Side-chain replacements in a minibinder against a cell division inhibitor protein

The target is a cell division inhibitor protein, or possibly one domain of it. Its site combines strand residues, a short helical stretch and neighboring loops, with two adjacent leucines set among polar and charged side chains.

Target sequence: MVHQHYGTQTVNRGAVMPGMLVKHKDGTWTASANLRGRLYLHRGIERTYTRDLLVEVFLDGRGNGLNH

The starting design, a helical minibinder of 93 residues: GPPDDDLTQEEYDRAADTLYRFTRRLVRQGASPARIRRTFRQLIAHSEGPRSRRFYEIGEELFMEAVAAGTDAAYERAREELKRRQAAILRAQ

Backbone model:
């Protein structure tokens, strides 16, 4: 279940830290690793990755990426 | 220096489309040209390799010109030119 958030921000994939919530393919995913140009994501038992250069992350109330 | 990425032309084209929307959203929200340029500088600073860094550098040049022009056509031309220039870089590797 997605934590309450204050919108999204477009960021460089390289800026995404593990634990951040990422909007991907109209869903909410948790970043698990960011290695060699691939941002790995999970949602329950589902696992995927993106090579998109720009990604959207969900923000907390201070403008930081939400951690799950 | 860091190794180059293996992103495809399609992946870079999607990034160009995202930059188009991102830049236009900033303008609609009232961001100054200086703030928009600073945002591009942050993208450049977080680039993972020389190819993506060059992509954002070209994007900054083209979209800041579009911001100054302020027309829909200028933004469309910037997006398409970014795609064309990146495709040329990929072909030259």
């Amino acid at each position: 279940m997605v934590h309450q958030h204050y919108g999204t921000q477009t960021v460089n994939r390289g800026a995404v830290m593990p634990g951040m919530l990422v909007k991907h393919k109209d869903g909410t995913w948790t970043a698990s690793a960011n290695l060699r140009g691939r941002l790995y994501l999970h949602r329950g038992i589902e696992r995927t990755y993106t090579r998109d250069l720009l990604v959207e992350v969900f923000l907390d109330g201070r403008g930081n990426g939400l951690n799950h | 220096g860091p190794p180059d990425d293996d992103l495809t032309q399609e992946e870079y084209d999607r990034a160009a489309d995202t930059l188009y929307r991102f830049t236009r959203r900033l303008v609609r929200q009232g961001a100054s040209p200086a703030r928009i340029r600073r945002t591009f500088r942050q993208l450049i600073a977080h680039s993972e390799g020389p190819r993506s860094r060059r992509f954002y550098e070209i994007g900054e040049e083209l979209f800041m010109e579009a911001v100054a022009a302020g027309t829909d056509a200028a933004y469309e031309r910037a997006r398409e030119e970014l795609k064309r220039r990146q495709a040329a870089i990929l072909r030259a590797q």

At the start, the binder's opening loop and first helix run along target R51, D52, L53 and L54 and reach T10. Its second helix and the following loop meet target N12 through A15, while its third helix returns to the leucine pair. Each round alters the template, meaning the best design so far, and is judged against it. All structures and binding effects here are computed, and none has been tested by experiment.

Round 1 tries E11Y in the first helix and gives a much poorer predicted binder. In the template, binder E11 lies against target R51 and forms a salt bridge with it. Tyrosine puts a bulky neutral ring in place of the acid, which probably suits that spot badly, and the variant has no reliable placement on the target.

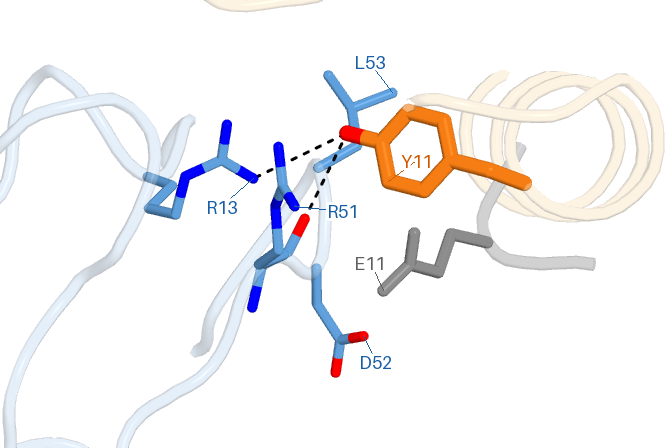
E11Y is shown near target R13, R51, D52 and L53, with the old side chain gray, the new one orange and target residues blue. Each close-up shows one of several predicted models, with close polar atoms joined by dashes; a bond that most other predictions lack is treated as absent in the text.

Round 2 makes E11W, which is also predicted to be very harmful. The indole is larger still and has no negative charge to offer target R51. No dependable binding mode emerges, so there are no new contacts to interpret.

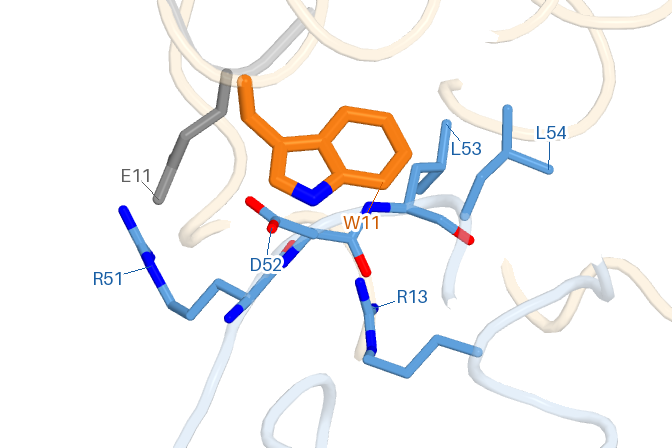
The E11W variant is laid onto the earlier design's pose, beside target R13, R51, D52, L53 and L54.

In round 3, F22M, farther along the first helix, is expected to enhance affinity greatly. Both side chains rest against target T10, and the differences appear elsewhere. Binder Y56 moves its hydrogen bond from the backbone of target L53 to target N12, binder L43 loses its backbone hydrogen bond to N12, and binder H46 stops packing against that asparagine. Flexible methionine may settle against the strand more easily than a rigid ring, though the contacts alone do not explain so large a gain. The variant becomes the template.

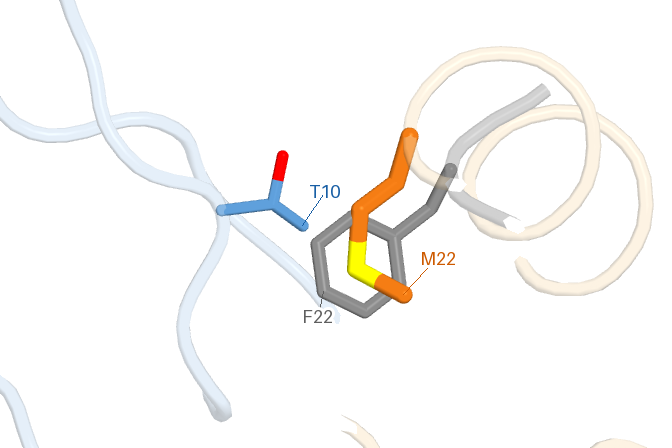
F22M is shown beside target T10.

Round 4 returns to E11W, now with M22 present, and the result is a far poorer predicted binder. The salt bridge from binder E11 to target R51 is again removed, and again the complex cannot be modeled with confidence. The improvement along the helix evidently does not make tryptophan acceptable here.

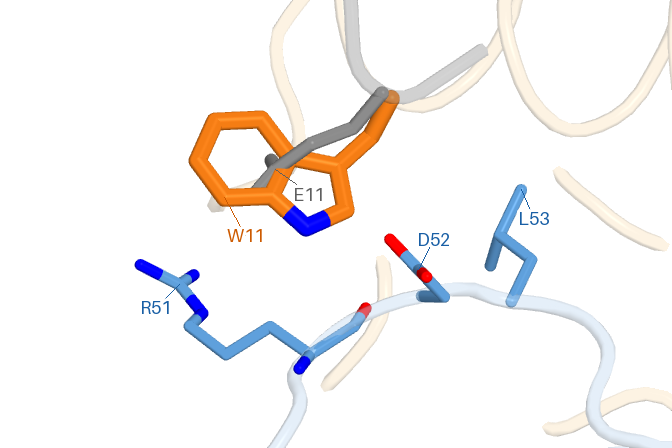
E11W is shown with target R51, D52 and L53.

Round 5 pairs T18Y in the first helix with H46V in the second, and together they are expected to reduce affinity sharply. Tyrosine keeps the threonine's contact with target L54 and extends to target E56. Valine only grazes target N12, whereas the histidine makes a backbone hydrogen bond there and leans on target A15. Binder E48 also comes away from target G14. A loosening of this edge of the site could explain the loss, but the two replacements cannot be judged separately.

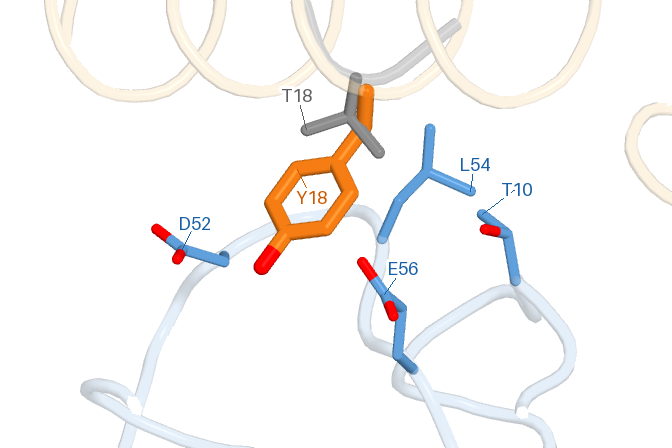
T18Y is shown among target T10, D52, L54 and E56.

Round 6 combines L43Y and H46N, both in the second helix, and yields a better predicted binder. Leucine offers only packing, against target V11, N12 and L54. Tyrosine sits against target T10 and L54, hydrogen bonds to the backbone of T10, and bonds through its own backbone to N12. The new asparagine rests on target N12, without the histidine's backbone bond or its contact with target A15. Binder E48 loses its packing on target G14, and binder Y56 its hydrogen bond to N12. A ring with a polar tip plausibly suits a strand that offers both packing surface and a free backbone group, although the gain belongs to the pair. Both are carried forward.

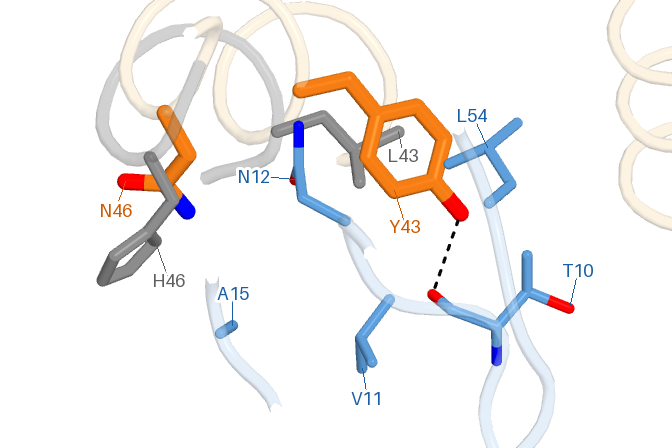
L43Y and H46N are shown with target T10, V11, N12, A15 and L54.

Round 7 makes E48D, in the loop after the second helix, and it is predicted to be strongly harmful. The glutamate only brushes target R13 and G14, while the shorter aspartate forms a salt bridge with R13. The binder also shifts, so that its Y56 gains packing and a hydrogen bond at target N12 as its Y43 loses the backbone bond to that residue. The new charge pair may come at the cost of a poorer overall fit.

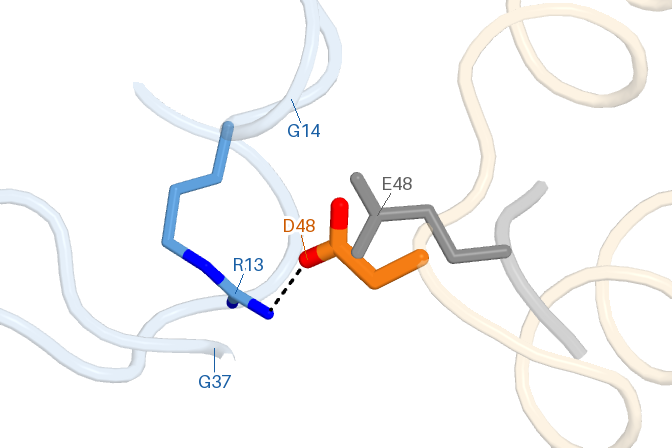
E48D is shown near target R13, G14 and G37.

In round 8, D6P in the opening loop and T18S in the first helix produce a much poorer predicted binder. Binder D6 holds target R51 through a salt bridge and a backbone hydrogen bond, and binder T18 touches target L54. Proline has neither a charge nor a backbone NH, and serine lacks threonine's methyl group. Either change could matter, and the variant's position on the target is too uncertain to say more.

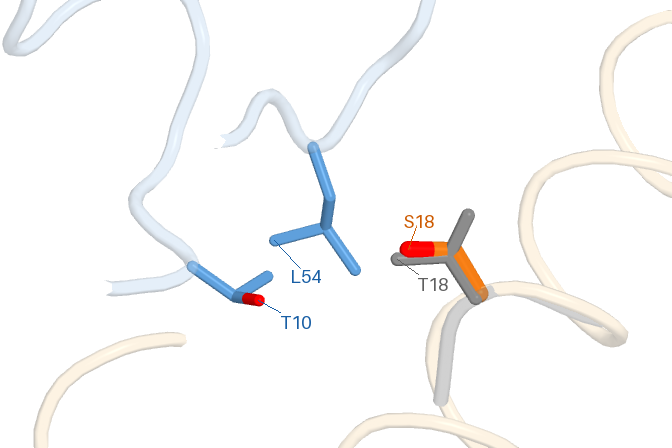
T18S is shown near target T10 and L54, with the variant laid onto the earlier design's pose.

Round 9 tests Y43M, which is expected to reduce affinity substantially. The tyrosine's hydrogen bonds and its packing against target T10 and L54 disappear. The binder adopts a different pose, with methionine against target N12, G14 and A15. Since this replacement comes alone, it suggests that Y43 helps set the binder's position along the strand in a way that a flexible nonpolar chain cannot.

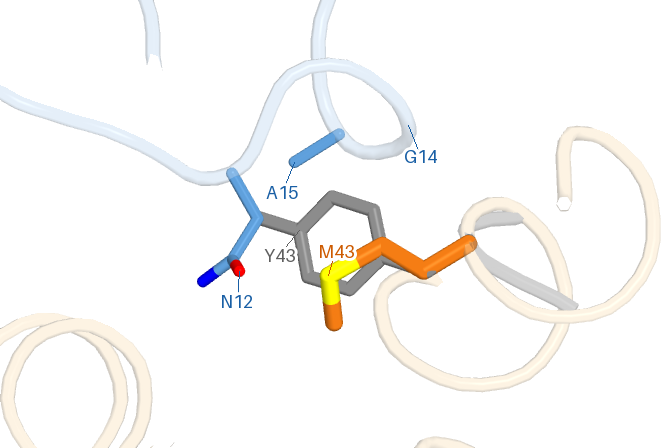
Y43M is shown with target N12, G14 and A15, with the old binder laid onto the new pose.

Round 10 brings together E11D and, in the third helix, Y56F, a pair predicted to be harmless but of no clear benefit. The shorter acid scarcely reaches target R51 and loses the salt bridge, and binder D6 loses its backbone bond to the same arginine. Phenylalanine touches target N12, L53 and L54, where tyrosine touches only L54. Binder Y43, N46 and E48 also gain packing on target N12, A15 and G14, respectively. Gains may offset losses, or both changes may be mild. Either way, the E11 salt bridge is dispensable in this combination. The template is unchanged.

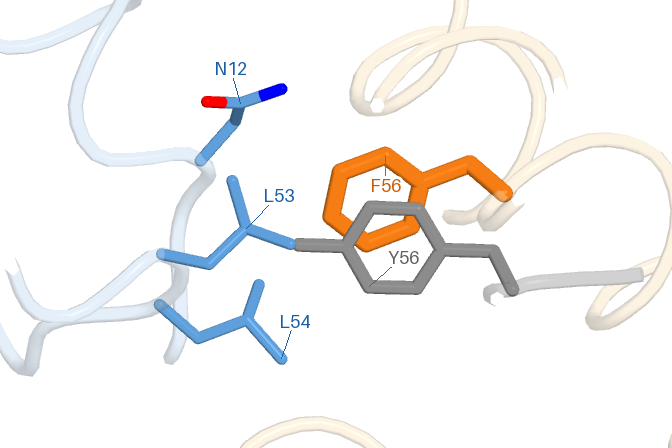
Y56F is shown against target N12, L53 and L54.

Round 11 introduces R25W in the first helix along with E48Q, and the pair is predicted to be very harmful. In the template, binder R25 forms a salt bridge with target E56, and binder E48 lies at the fringe of target R13 and G14. Each replacement removes a charge near an opposite one on the target, which may be the trouble, but there is no trustworthy pose to help divide the blame.

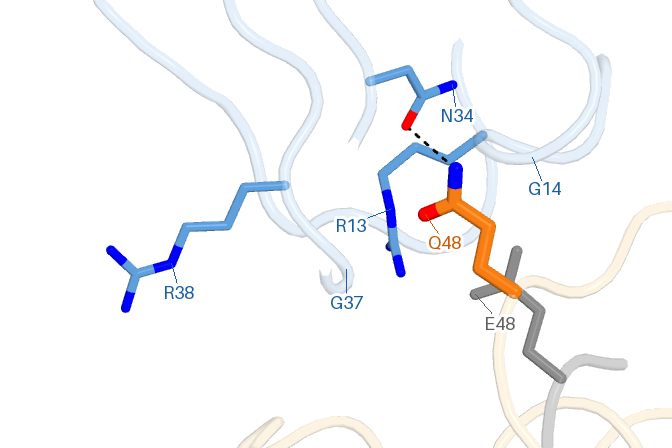
E48Q is shown with target R13, G14, N34, G37 and R38.

With E11Y and E48S, the round 12 variant is a far poorer predicted binder. It docks differently, and neither new side chain keeps a consistent contact. Binder position 11 thus gives up its hold on target R51, and position 48 its light touch on target R13 and G14. Round 1 suggests that the tyrosine could be enough to cause this, leaving the serine's share unknown.

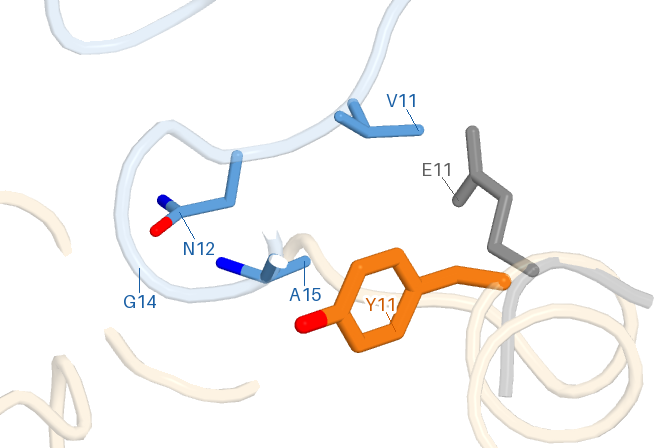
E11Y is shown with target V11, N12, G14 and A15, with the old binder laid onto the new pose.

Round 13 makes D6V and Y43N, which are expected to reduce affinity greatly. Valine cannot reproduce the aspartate's salt bridge to target R51, and asparagine is probably too short to span target T10 and L54 as tyrosine does. With two separate parts of the interface altered at once, the binder finds no convincing placement.

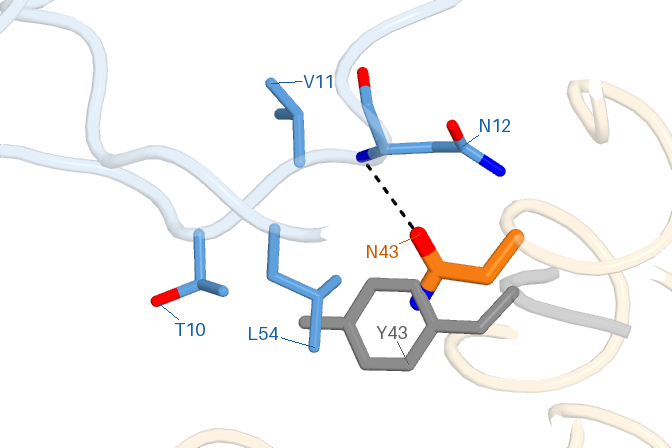
Y43N is shown beside target T10, V11, N12 and L54.

In round 14, Y43W is predicted to be strongly harmful. Tryptophan keeps the same kinds of contact as tyrosine, lying against target T10 and L54, hydrogen bonding to the T10 backbone and retaining the backbone bond to target N12. Binder N46 even gains a backbone bond to N12, and binder E48 gains packing and a hydrogen bond at target G14. These contacts do not explain the loss. The larger ring may fit with some strain, and a richer set of contacts is no guarantee of better predicted binding.

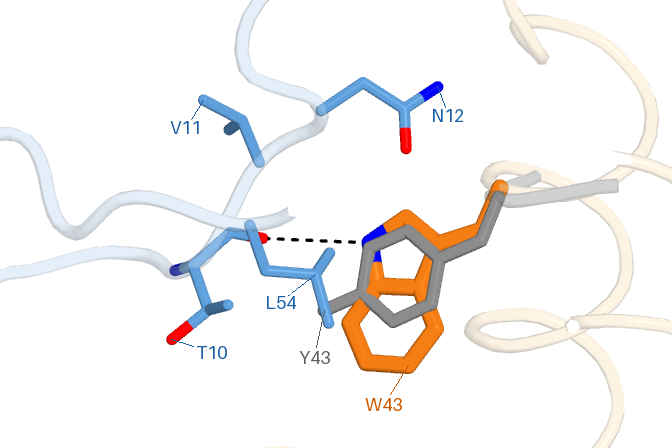
Y43W is shown beside target T10, V11, N12 and L54.

Round 15 tries Y12V in the first helix and gives a much poorer predicted binder. The tyrosine rests on target L53, while valine makes no lasting contact. The pose shifts, and binder L7, N46 and S52 lose their packing on target R51, N12 and L53, respectively, although binder Y56 gains a contact with N12. A small, beta-branched residue may support this helix and its seating less well, which would account for effects so far from the replacement.

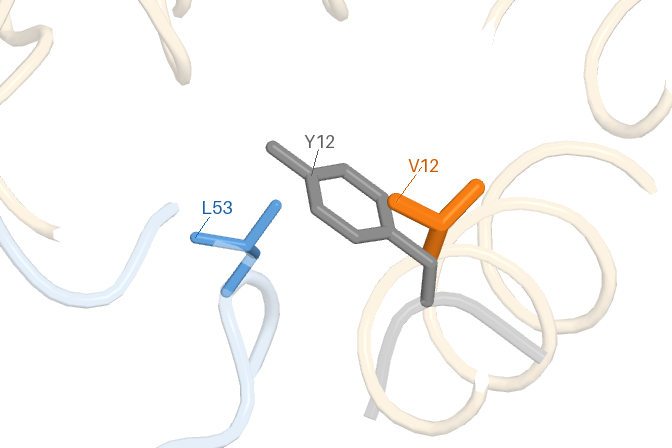
Y12V is shown next to target L53.

Round 16 makes Y56L in the third helix, and it is predicted to be helpful. The tyrosine lies against target L54, whereas leucine turns to target L53. Binder D4 also comes into contact with L53, as binder Y12 leaves it. A compact aliphatic side chain plausibly nests well against the target leucine. The departure of Y12 further suggests that the harm in round 15 involves more than losing that one contact. L56 joins the template.

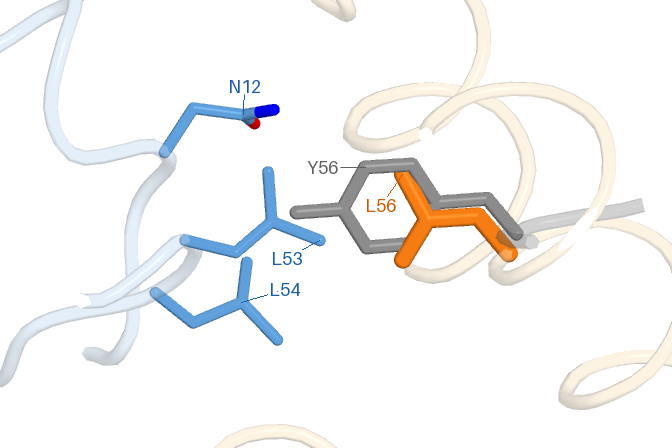
Y56L is shown with target N12, L53 and L54.

Round 17 combines R14M in the first helix with F55V in the third, and is expected to reduce affinity sharply. Binder R14 forms a salt bridge with target D52, which neutral methionine hardly touches. Binder F55 covers part of target L53, which valine does not steadily reach. Binder Y12 takes over from D4 against L53, and binder E48 pairs with target R13, but these apparently fail to compensate. Either replacement, or both, may be responsible.

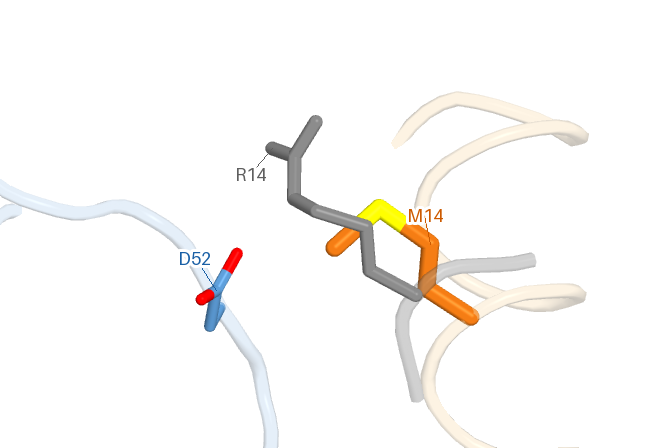
R14M is shown beside target D52.

In round 18, E80Q in the fourth helix is expected to leave affinity about the same. Neither the acid nor the amide makes a persistent contact with the target, consistent with a conservative change away from the interface. The template keeps E80.

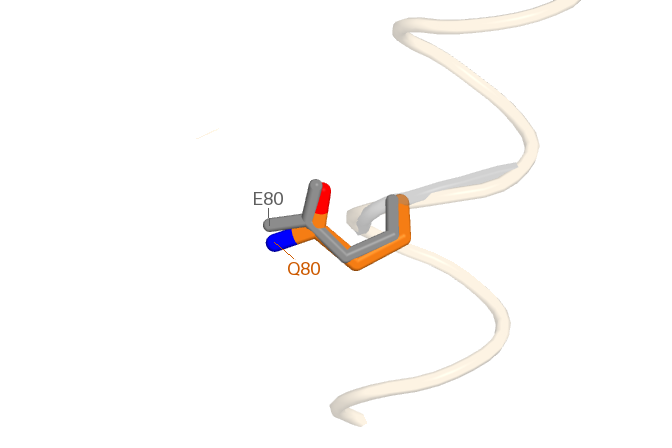
E80Q is shown with no target residue close enough to be drawn.

Round 19 makes R53L in the binder's third helix and Y75L in its fourth, giving a poorer predicted binder. Neither position steadily touches the target before or after, yet the interface changes. Binder D4 and M22 lose their packing on target L53 and T10, and binder R25 loses its salt bridge to target E56. Meanwhile binder Y43 and N46 gain contacts with target V11 and A15, and binder E48 pairs with target R13. The effect is presumably indirect, perhaps through the way the binder's helices sit together, and neither replacement is kept.

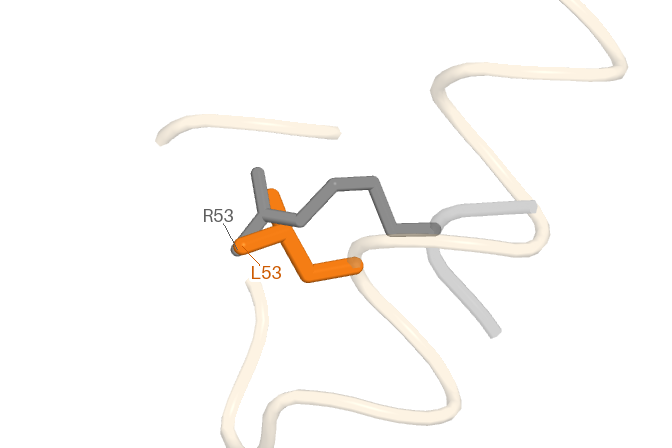
Binder R53L is shown with no target residue near enough to be drawn.

The best design of the series is the template from round 16, carrying F22M, L43Y, H46N and Y56L. It is a far better predicted binder than the start, and its interface is modeled with confidence.

Its sequence: GPPDDDLTQEEYDRAADTLYRMTRRLVRQGASPARIRRTFRQYIANSEGPRSRRFLEIGEELFMEAVAAGTDAAYERAREELKRRQAAILRAQ

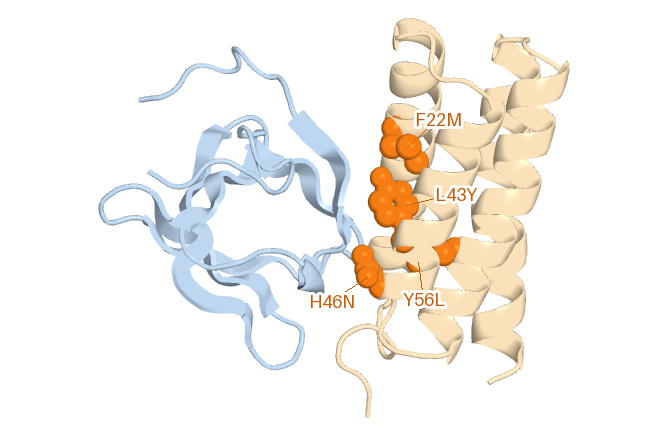
The whole final complex is shown with the target pale blue, the binder pale orange and the side chains that differ from the start as orange spheres.

The predictions favor a binder that surrounds the target's leucine pair with closely fitting, mostly nonpolar side chains. Binder L7, A15, F55 and L56, joined by D4 and S52, gather around target L53, while binder T18 and L19 cover target L54. Leucine is preferred to tyrosine at binder position 56, and methionine to phenylalanine at position 22, against target T10. At binder position 43, the favored residue is tyrosine, which both packs and hydrogen bonds to the target strand, accompanied by N46 against target N12. Methionine and tryptophan are both poor substitutes for that tyrosine.

Around this center, the favored design matches the target's charges, with binder D6 and E11 at target R51, binder R14 at target D52, and binder R21 and R25 at target E56. The individual worth of these pairs is less certain, since most are changed only alongside another replacement and R21 is never varied. Binder position 11 accepts a shorter acid, at least together with Y56F. The predictions argue against large aromatics at that position, valine in place of binder Y12 and aspartate in place of binder E48, and they give no reason to prize an added contact when it moves the rest of the binder out of position.